Nanobody variants against molybdopterin synthase subunit MoaD

A glutamate projects from a helix of the target, molybdopterin synthase subunit MoaD from Alphaproteobacteria, and meets both CDR1 and CDR3 of a designed nanobody. The rest of the site combines aspartates and arginines with a patch of glycine, alanine and proline. All structures and binding effects described here are a prediction model's estimates, presumably reasonable but not measured.

Target sequence: MKVKFHTWLKTKTGCAEEDIDRPADVRTIADLTGFLAERHAEAAPLFAMPQALRYVIDRRYVDADHELSPSDVVEIYPPVTGG

Starting nanobody: EVQLVESGGGLVQPGGSLRLSCAASGFTDFFYGYIHWVRRAPGKGEELVARVFPFNGNTYYADSVKGRFTISADISKNTAYLQMNSLRVEDTAVYYCARPRPPASGMSYSRENFHWGQGTLVTVSS

This is the structural model for those sequences.
Amino acid sequence: MKVKFHTWLKTKTGCAEEDIDRPADVRTIADLTGFLAERHAEAAPLFAMPQALRYVIDRRYVDADHELSPSDVVEIYPPVTGG
Amino acid sequence: EVQLVESGGGLVQPGGSLRLSCAASGFTDFFYGYIHWVRRAPGKGEELVARVFPFNGNTYYADSVKGRFTISADISKNTAYLQMNSLRVEDTAVYYCARPRPPASGMSYSRENFHWGQGTLVTVSS
């Protein structure tokens, strides 16, 4: 699967996208964010709060409970500014 | 230096219960990484049993233990727990606590990819 990091989130991760060989225990987007927290120490506080991020698959917003498919491209956006 | 110490293993009858503990020390990032329980039965490789993300409580269980085992974490003690109920003979194994080494990208259970504890033996026998 592929993950894309948008806006200032890619500065925290140091990359705009990455390919992931999805582990069997990564079933949902919330599982994926825990995996991303381990890989991206500077972004880890954001990925530890998956409900605060925004996710797009196939041009549609999905929530953190969304179940992943092997070919998914997950686009991740940082929290909305305004708080 | 990072350290993981398992405890709580022992001999128990089928249908019994045990609670395993994994005390973590030396981690600056305990909240932001999975704690895994991995077991090795005689003649078998490593099997992921359960894992938890301490900050948000997100969990995963292997199908073989769903409904019988519960993983949790106590952030104030840097400790993860595995409550094992309805134990079966096939649950007999050495149980290890493990934590991915940053930046962990693979899921291979190895010294290269994970910090490991010493293991605690669970024997389920009549």
């Amino acid at each position: 699967m592929k993950v894309k990091f948008h806006t200032w989130l890619k500065t925290k991760t140091g990359c705009a996208e990455e390919d992931i060989d999805r582990p069997a225990d990564v079933r949902t987007i919330a599982d994926l964010t825990g995996f991303l927290a381990e890989r991206h120490a500077e972004a880890a506080p954001l990925f530890a709060m998956p409900q605060a991020l925004r996710y797009v698959i196939d041009r549609r917003y999905v929530d953190a409970d969304h179940e992943l498919s092997p070919s998914d491209v997950v686009e991740i956006y940082p929290p909305v500014t305004g708080g | 230096e990072v350290q993981l110490v398992e405890s709580g293993g022992g001999l128990v009858q089928p249908g019994g219960s045990l609670r395993l503990s994994c005390a973590a020390s030396g981690f600056t990032d305990f909240f932001y990484g999975y704690i895994h329980w991995v077991r090795r039965a005689p003649g078998k490789g490593e099997e992921l049993v359960a894992r938890v993300f301490p900050f948000n409580g997100n969990t995963y269980y292997a199908d073989s233990v769903k409904g019988r085992f519960t993983i949790s974490a106590d952030i104030s003690k840097n400790t993860a727990y595995l409550q094992m109920n309805s134990l079966r003979v096939e649950d007999t194994a050495v149980y290890y606590c493990a934590r991915p080494r940053p930046p962990a990208s693979g899921m291979s259970y190895s010294r290269e990819n994970f910090h490991w504890g010493q293991g605690t033996l669970v024997t389920v026998s009549s």

Numbering is sequential along each chain and follows no antibody scheme. At the start, binder Y34 and P100 meet that glutamate, target E38. Binder Y32, F53 and F55 cover the patch around target A48, while binder R51 forms salt bridges with target D25 and D31. Each variant is made from, and compared with, the best design so far, called the incumbent. All mutations are in the binder.

(1) S105→K replaces a CDR3 serine that grazes target R39. The mutation is predicted to improve binding, and the variant becomes the incumbent. The lysine only brushes target T13, E18 and R39, while binder Y109 settles on target F35 and binder M107 leaves target P23 and F35. These contacts do not clearly explain the gain, though added positive charge may suit this acidic surface.

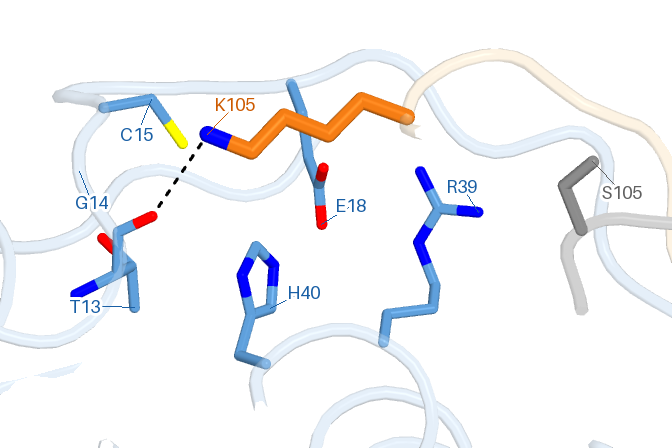
S105→K near target T13, E18 and R39, with the old binder laid onto the new pose (old side chain gray, new orange, target residues blue). Dashes in these pictures mark polar contacts in a single prediction; the text follows the consensus of the predictions, so the two can differ.

(2) P103→G removes a CDR3 proline that rests against target R39. In brief, predicted binding is far worse, and the incumbent stays. The variant cannot be placed reliably on the target. In this setting, the loop may depend on the proline's rigidity or packing, and glycine offers neither.

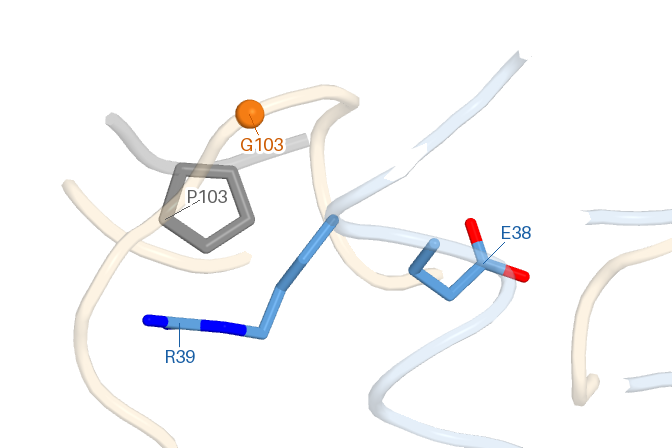
P103→G beside target E38 and R39.

(3) P102→R and P103→G replace adjacent CDR3 prolines, the first skimming target E38 and the second lying against target R39. Binding is expected to decrease relative to the incumbent, so the pair is dropped. The arginine lies along target E38 and hydrogen-bonds to the backbone of A37 and E38. Binder M107 returns to target P23 and F35 as binder Y109 withdraws. The loss is smaller than with P103→G alone, suggesting that the arginine partly compensates.

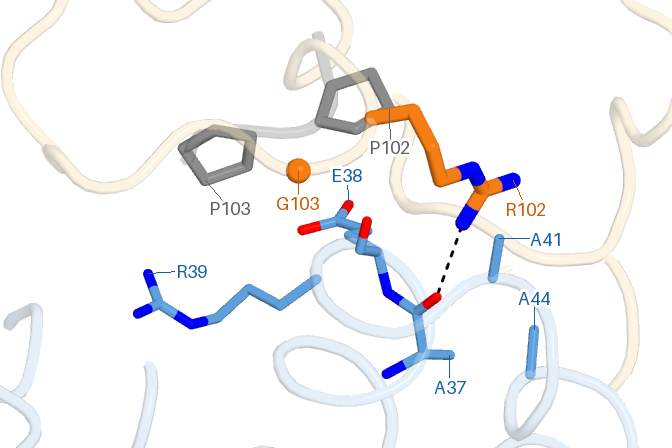
P102→R and P103→G with target A37, E38 and R39.

(4) G106→S adds a side chain to a CDR3 glycine in marginal contact with target R39. Predicted binding goes down, and the glycine is retained. The serine finds no lasting partner on the target. The loop may prefer a backbone shape that glycine adopts more easily.

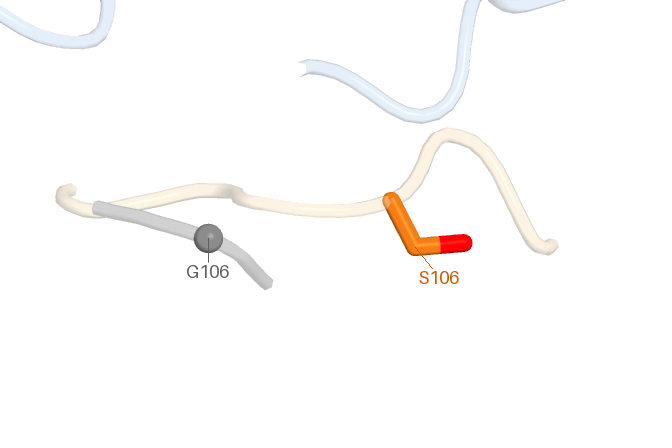
G106→S, with the old binder laid onto the new pose and no target residue near enough to draw.

(5) N56→T changes a CDR2 asparagine that hydrogen-bonds to the backbone of target A48, and K105→N changes the CDR3 lysine that brushes target T13, E18 and R39. Together they are predicted to impair binding severely, and neither is kept. No dependable pose emerges. Loss of the hydrogen bond, the charge or both could be responsible.

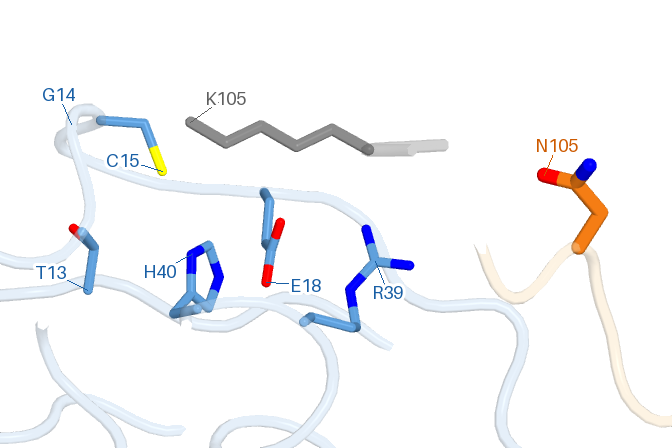
K105→N near target T13, E18 and R39, with the variant laid onto the earlier design's pose.

(6) F53→I replaces the CDR2 ring that covers target G34, A37 and A48. The predicted verdict is much worse, so the phenylalanine stays. The binder's placement becomes uncertain. Such small target residues leave a shallow surface, which a flat ring presumably covers better than a branched side chain does.

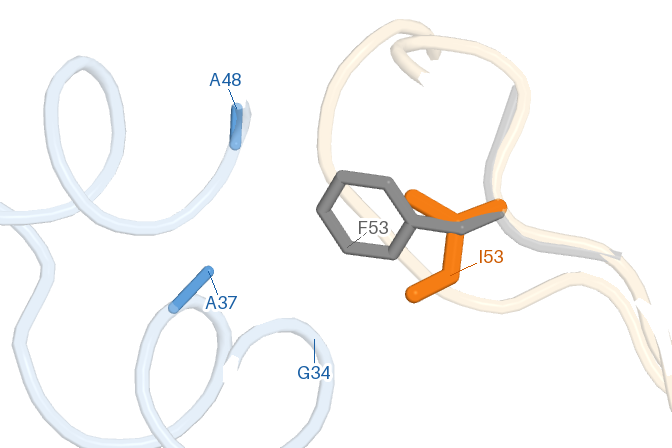
F53→I near target G34, A37 and A48, with the variant laid onto the earlier design's pose.

(7) N58→R alters a CDR2 asparagine hydrogen-bonded to target D31, while K105→Y replaces the lysine loosely touching target T13, E18 and R39. Binding is expected to fall far below that of the incumbent, which stands. The modelled complex is too uncertain to read contacts from, and this variant alone cannot divide the blame between the mutations.

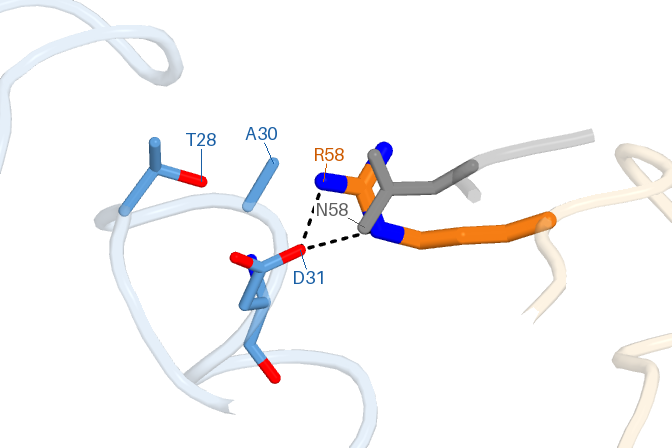
N58→R with target T28, A30 and D31.

(8) P100→R and P103→G replace CDR3 prolines that lie against target E38 and R39, respectively. Predicted binding goes up, and both mutations join K105 in the incumbent. The arginine keeps the packing against target E38 and adds a salt bridge to it, while the glycine's backbone hydrogen-bonds to that residue's backbone. Binder M107 takes over from binder Y109 on target F35. Since P103→G alone is unfavorable, the charge pairing plausibly drives the gain, but P100→R is never tested alone and may need the glycine's flexibility.

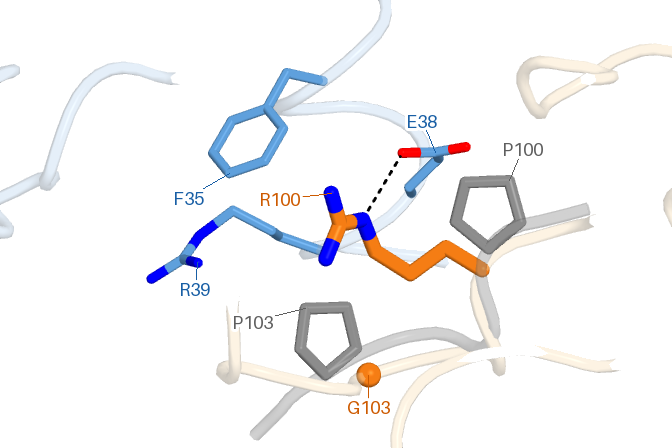
P100→R and P103→G with target F35, E38 and R39.

(9) Y32→T removes a CDR1 ring lying on target A44, P45 and A48, and F53→S removes the CDR2 ring over target G34, A37 and A48. The pair is computed to weaken binding greatly and is discarded. The threonine reaches only target A44, and the serine holds no stable contact. Lost nonpolar coverage is the likely cause, in line with F53→I, although the cost of Y32→T is not isolated.

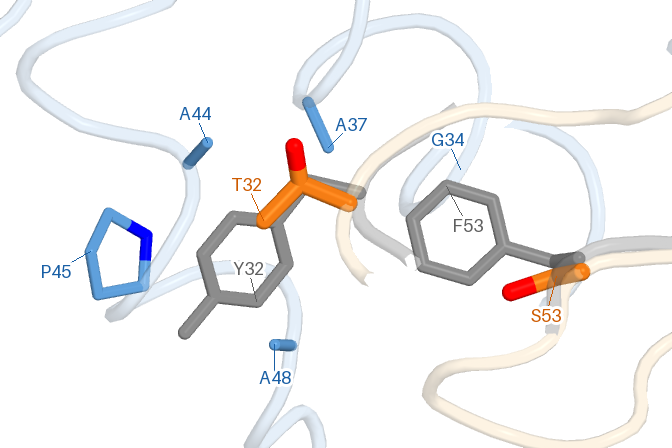
Y32→T and F53→S with target G34, A37, A44, P45 and A48.

(10) E112→D shortens an acidic CDR3 residue that has no persistent contact with the target. In a word, the prediction is neutral, and the incumbent is unchanged. The aspartate likewise stays clear of the target and keeps the same charge, which probably explains the indifference.

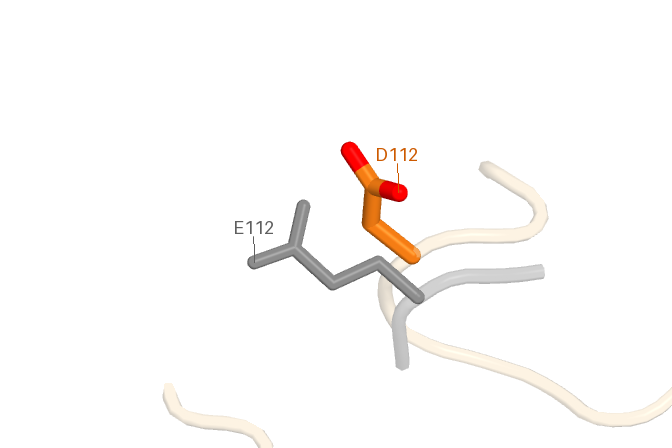
E112→D, with no target residue near enough to draw.

(11) F31→P replaces a CDR1 phenylalanine that does not steadily engage the target. Binding is expected to increase relative to the incumbent, and the mutation is carried forward. The proline makes no steady contact either. Binder F55 leaves target M49, and binder G103 loses its backbone bond to target E38. The contacts do not explain the gain; proline may help set the shape of the loop bearing binder Y32 and Y34.

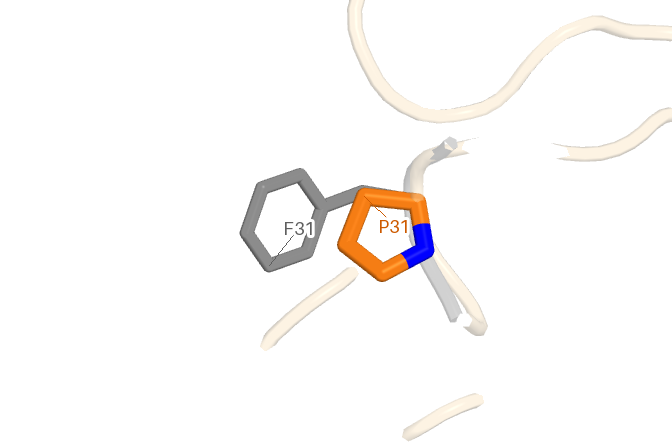
F31→P, with no target residue close enough to appear.

(12) N58→R, now on its own, replaces the CDR2 asparagine that hydrogen-bonds to target D31. Modelled binding drops, and the asparagine is retained. The arginine gives up that bond, lies against target A30 and forms a salt bridge with target D65. The long side chain seems to overshoot the original partner, and its new charge pair apparently does not repay the loss.

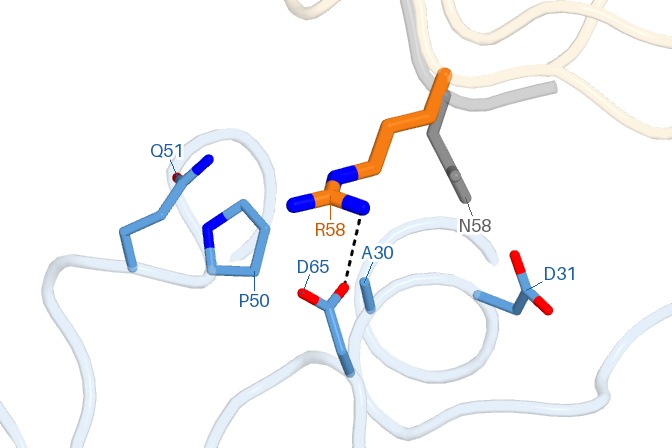
N58→R with target A30, D31 and D65.

(13) N58→Q lengthens the same partner of target D31 by one methylene group. This is predicted to impair binding and is not adopted. The glutamine still hydrogen-bonds to target D31, and binder G103 regains its backbone bond to target E38, so the contacts leave the decline unexplained. Taken with the arginine result, it suggests that a short side chain fits best here.

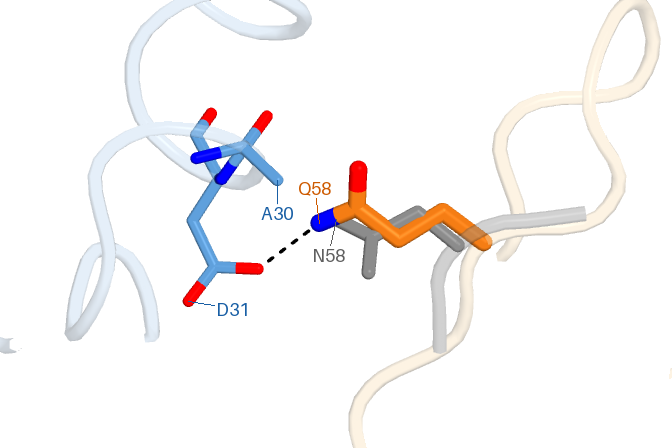
N58→Q beside target A30 and D31.

(14) G33→F enlarges a CDR1 glycine that grazes target E38, and N56→V replaces the CDR2 asparagine bonded to the backbone of target A48. The computed result, put briefly, is far worse, and both are dropped. The phenylalanine meets target E38, and the valine trades the hydrogen bond for contact with target P50. Binder F55 regains target M49 and binder K105 bonds to the backbone of target R39, but binder Y32 and M107 lose target A44 and D21, respectively. Either the added bulk or the missing amide could be unsettling the interface.

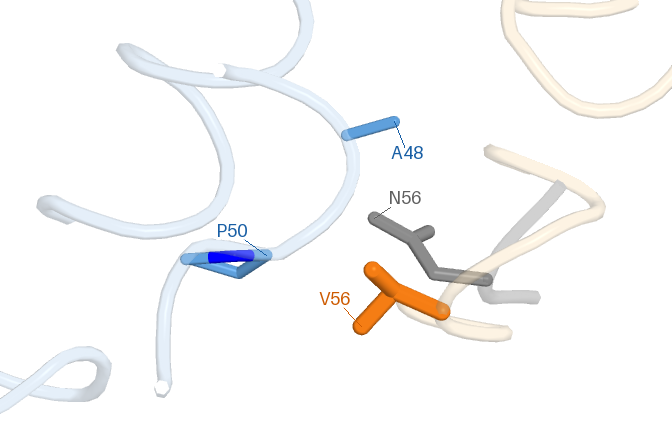
N56→V beside target A48 and P50.

(15) Y34→L replaces a CDR1 tyrosine that lies over target G34, hydrogen-bonds to the backbone of target D31, and bonds through its own backbone to target E38. Binding is expected to decrease sharply, and the incumbent holds. The leucine touches target G34 and E38 but makes neither hydrogen bond. Elsewhere, binder D63 forms a salt bridge with target R27, and binder K105 leans on target R39. The loss could reflect the missing ring, the missing hydroxyl or both.

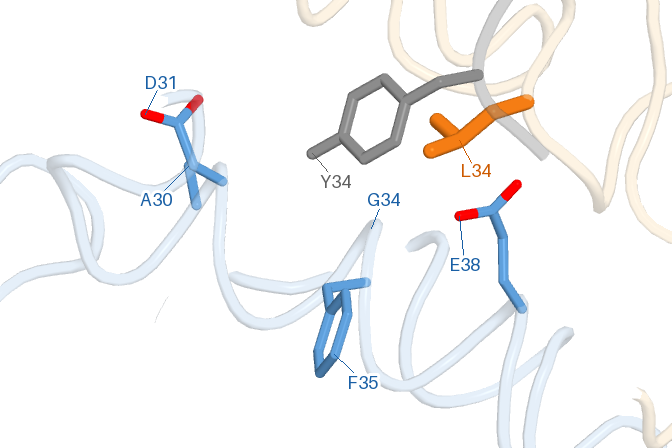
Y34→L with target D31, G34 and E38.

(16) Y34→F removes only the hydroxyl from the same tyrosine, which contacts target D31, G34 and E38. Predicted binding stays put, and the incumbent keeps its tyrosine. The phenylalanine loses the bond to target D31 but preserves the packing on target G34 and the backbone bond to target E38. Set beside the leucine variant, this points to the aromatic ring as the important feature.

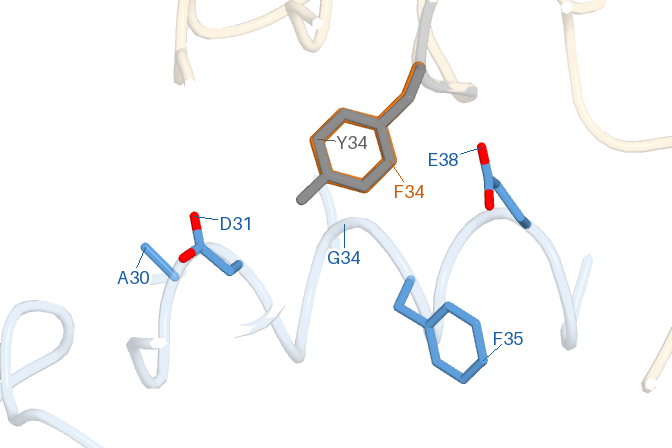
Y34→F with target D31, G34 and E38.

(17) T59→Y enlarges a CDR2 threonine in faint contact with target D31. It makes no appreciable difference to predicted binding and is not carried forward. The tyrosine has no stable target partner, although binder R100 gains contact with target F35. The position seems peripheral enough to accommodate a ring without benefiting from it.

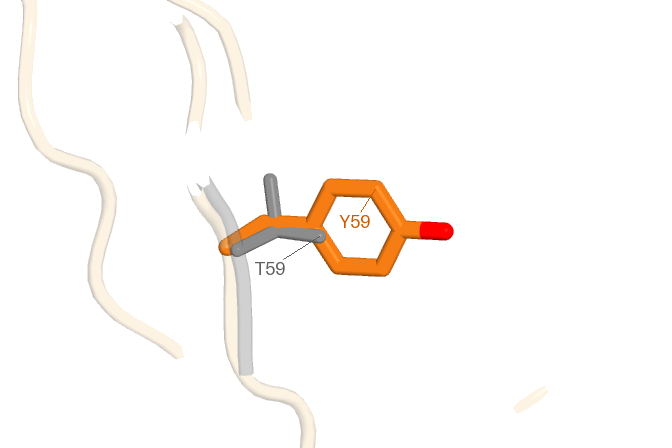
T59→Y, with no target residue within drawing range.

(18) N56→L and T59→K change the CDR2 asparagine bonded to the backbone of target A48 and the threonine that skims target D31. The prediction, in short, is much worse, and the variant is set aside. No reliable binding arrangement is found. Leucine's side chain cannot hydrogen-bond, and position 59 tolerates tyrosine, so suspicion falls on N56→L, though a cost from the lysine cannot be excluded.

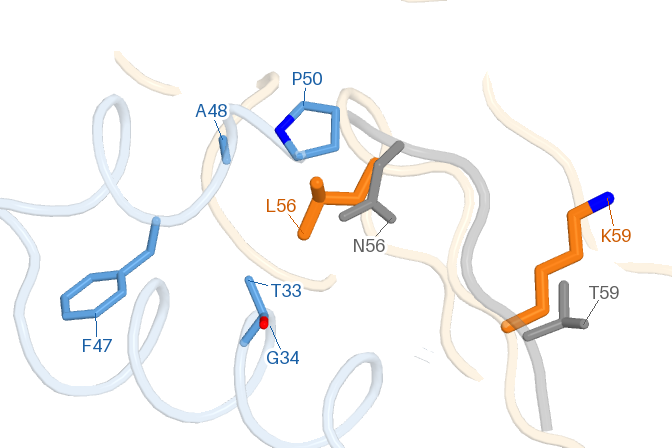
N56→L and T59→K with target G34, F47, A48 and P50.

(19) M107→Y replaces a CDR3 methionine that rests on target D21, P23 and F35. Binding is expected to stay level with the incumbent, which is retained. The tyrosine covers the same residues and adds a hydrogen bond to the backbone of target D21. That bond may do little more than replace one made with water.

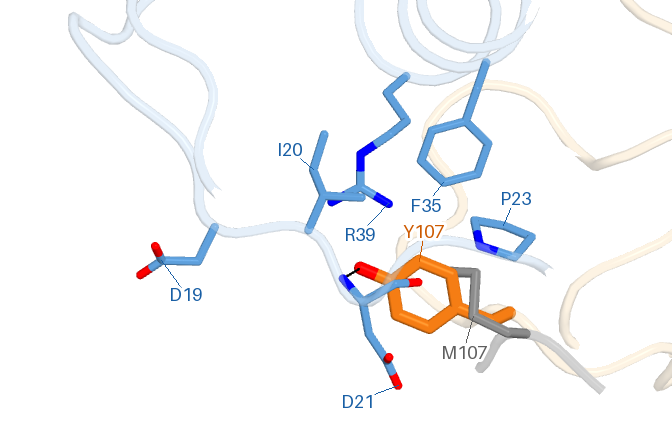
M107→Y with target D21, P23 and F35.

The best design overall is variant 11, which carries F31→P, P100→R, P103→G and S105→K. It is predicted to bind far better than the starting nanobody, and its interface is modelled with confidence.

Final sequence: EVQLVESGGGLVQPGGSLRLSCAASGFTDFPYGYIHWVRRAPGKGEELVARVFPFNGNTYYADSVKGRFTISADISKNTAYLQMNSLRVEDTAVYYCARRRPGAKGMSYSRENFHWGQGTLVTVSS

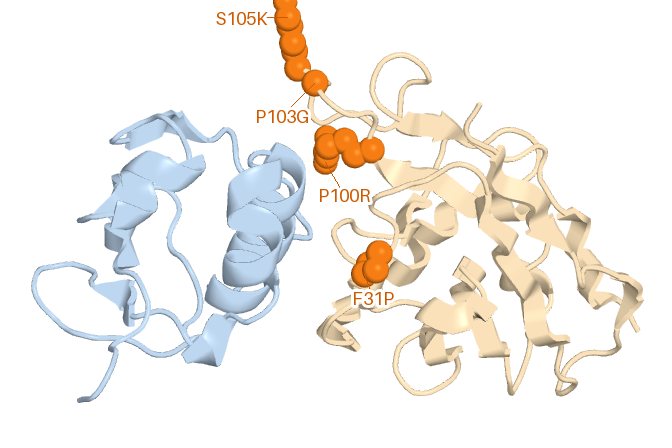
The whole final complex, with the target pale blue, the binder pale orange and the side chains that differ from the start as orange spheres.

The predictions favor aromatic rings over the target's small helical residues. Binder position 34 takes tyrosine or phenylalanine against target G34, and binder F53 covers target G34, A37 and A48. Binder Y32 extends this cover to target A44 and P45, though its contribution is not isolated.

In CDR2 they favor short amides, with binder N58 facing target D31 and binder N56 facing the backbone of target A48. Every variant lacking N56 fares far worse in the predictions, but each also carries another mutation. Binder L48, R51 and Y60 around target D25, and binder F55 on target A48, remain in the interface but are never varied.

In CDR3 they favor arginine at 100 paired with target E38, accompanied by glycine at 103, along with lysine at 105 and glycine at 106. Methionine or tyrosine at 107 serves against target P23 and F35. Proline at CDR1 position 31 is favored without steady target contact.

The predictions argue against trading the rings at binder positions 34 and 53 for smaller nonaromatic side chains, lengthening N58, or removing P103 on its own. They also show that an extra hydrogen bond or salt bridge need not improve a design against this target, particularly when an existing contact is given up for it.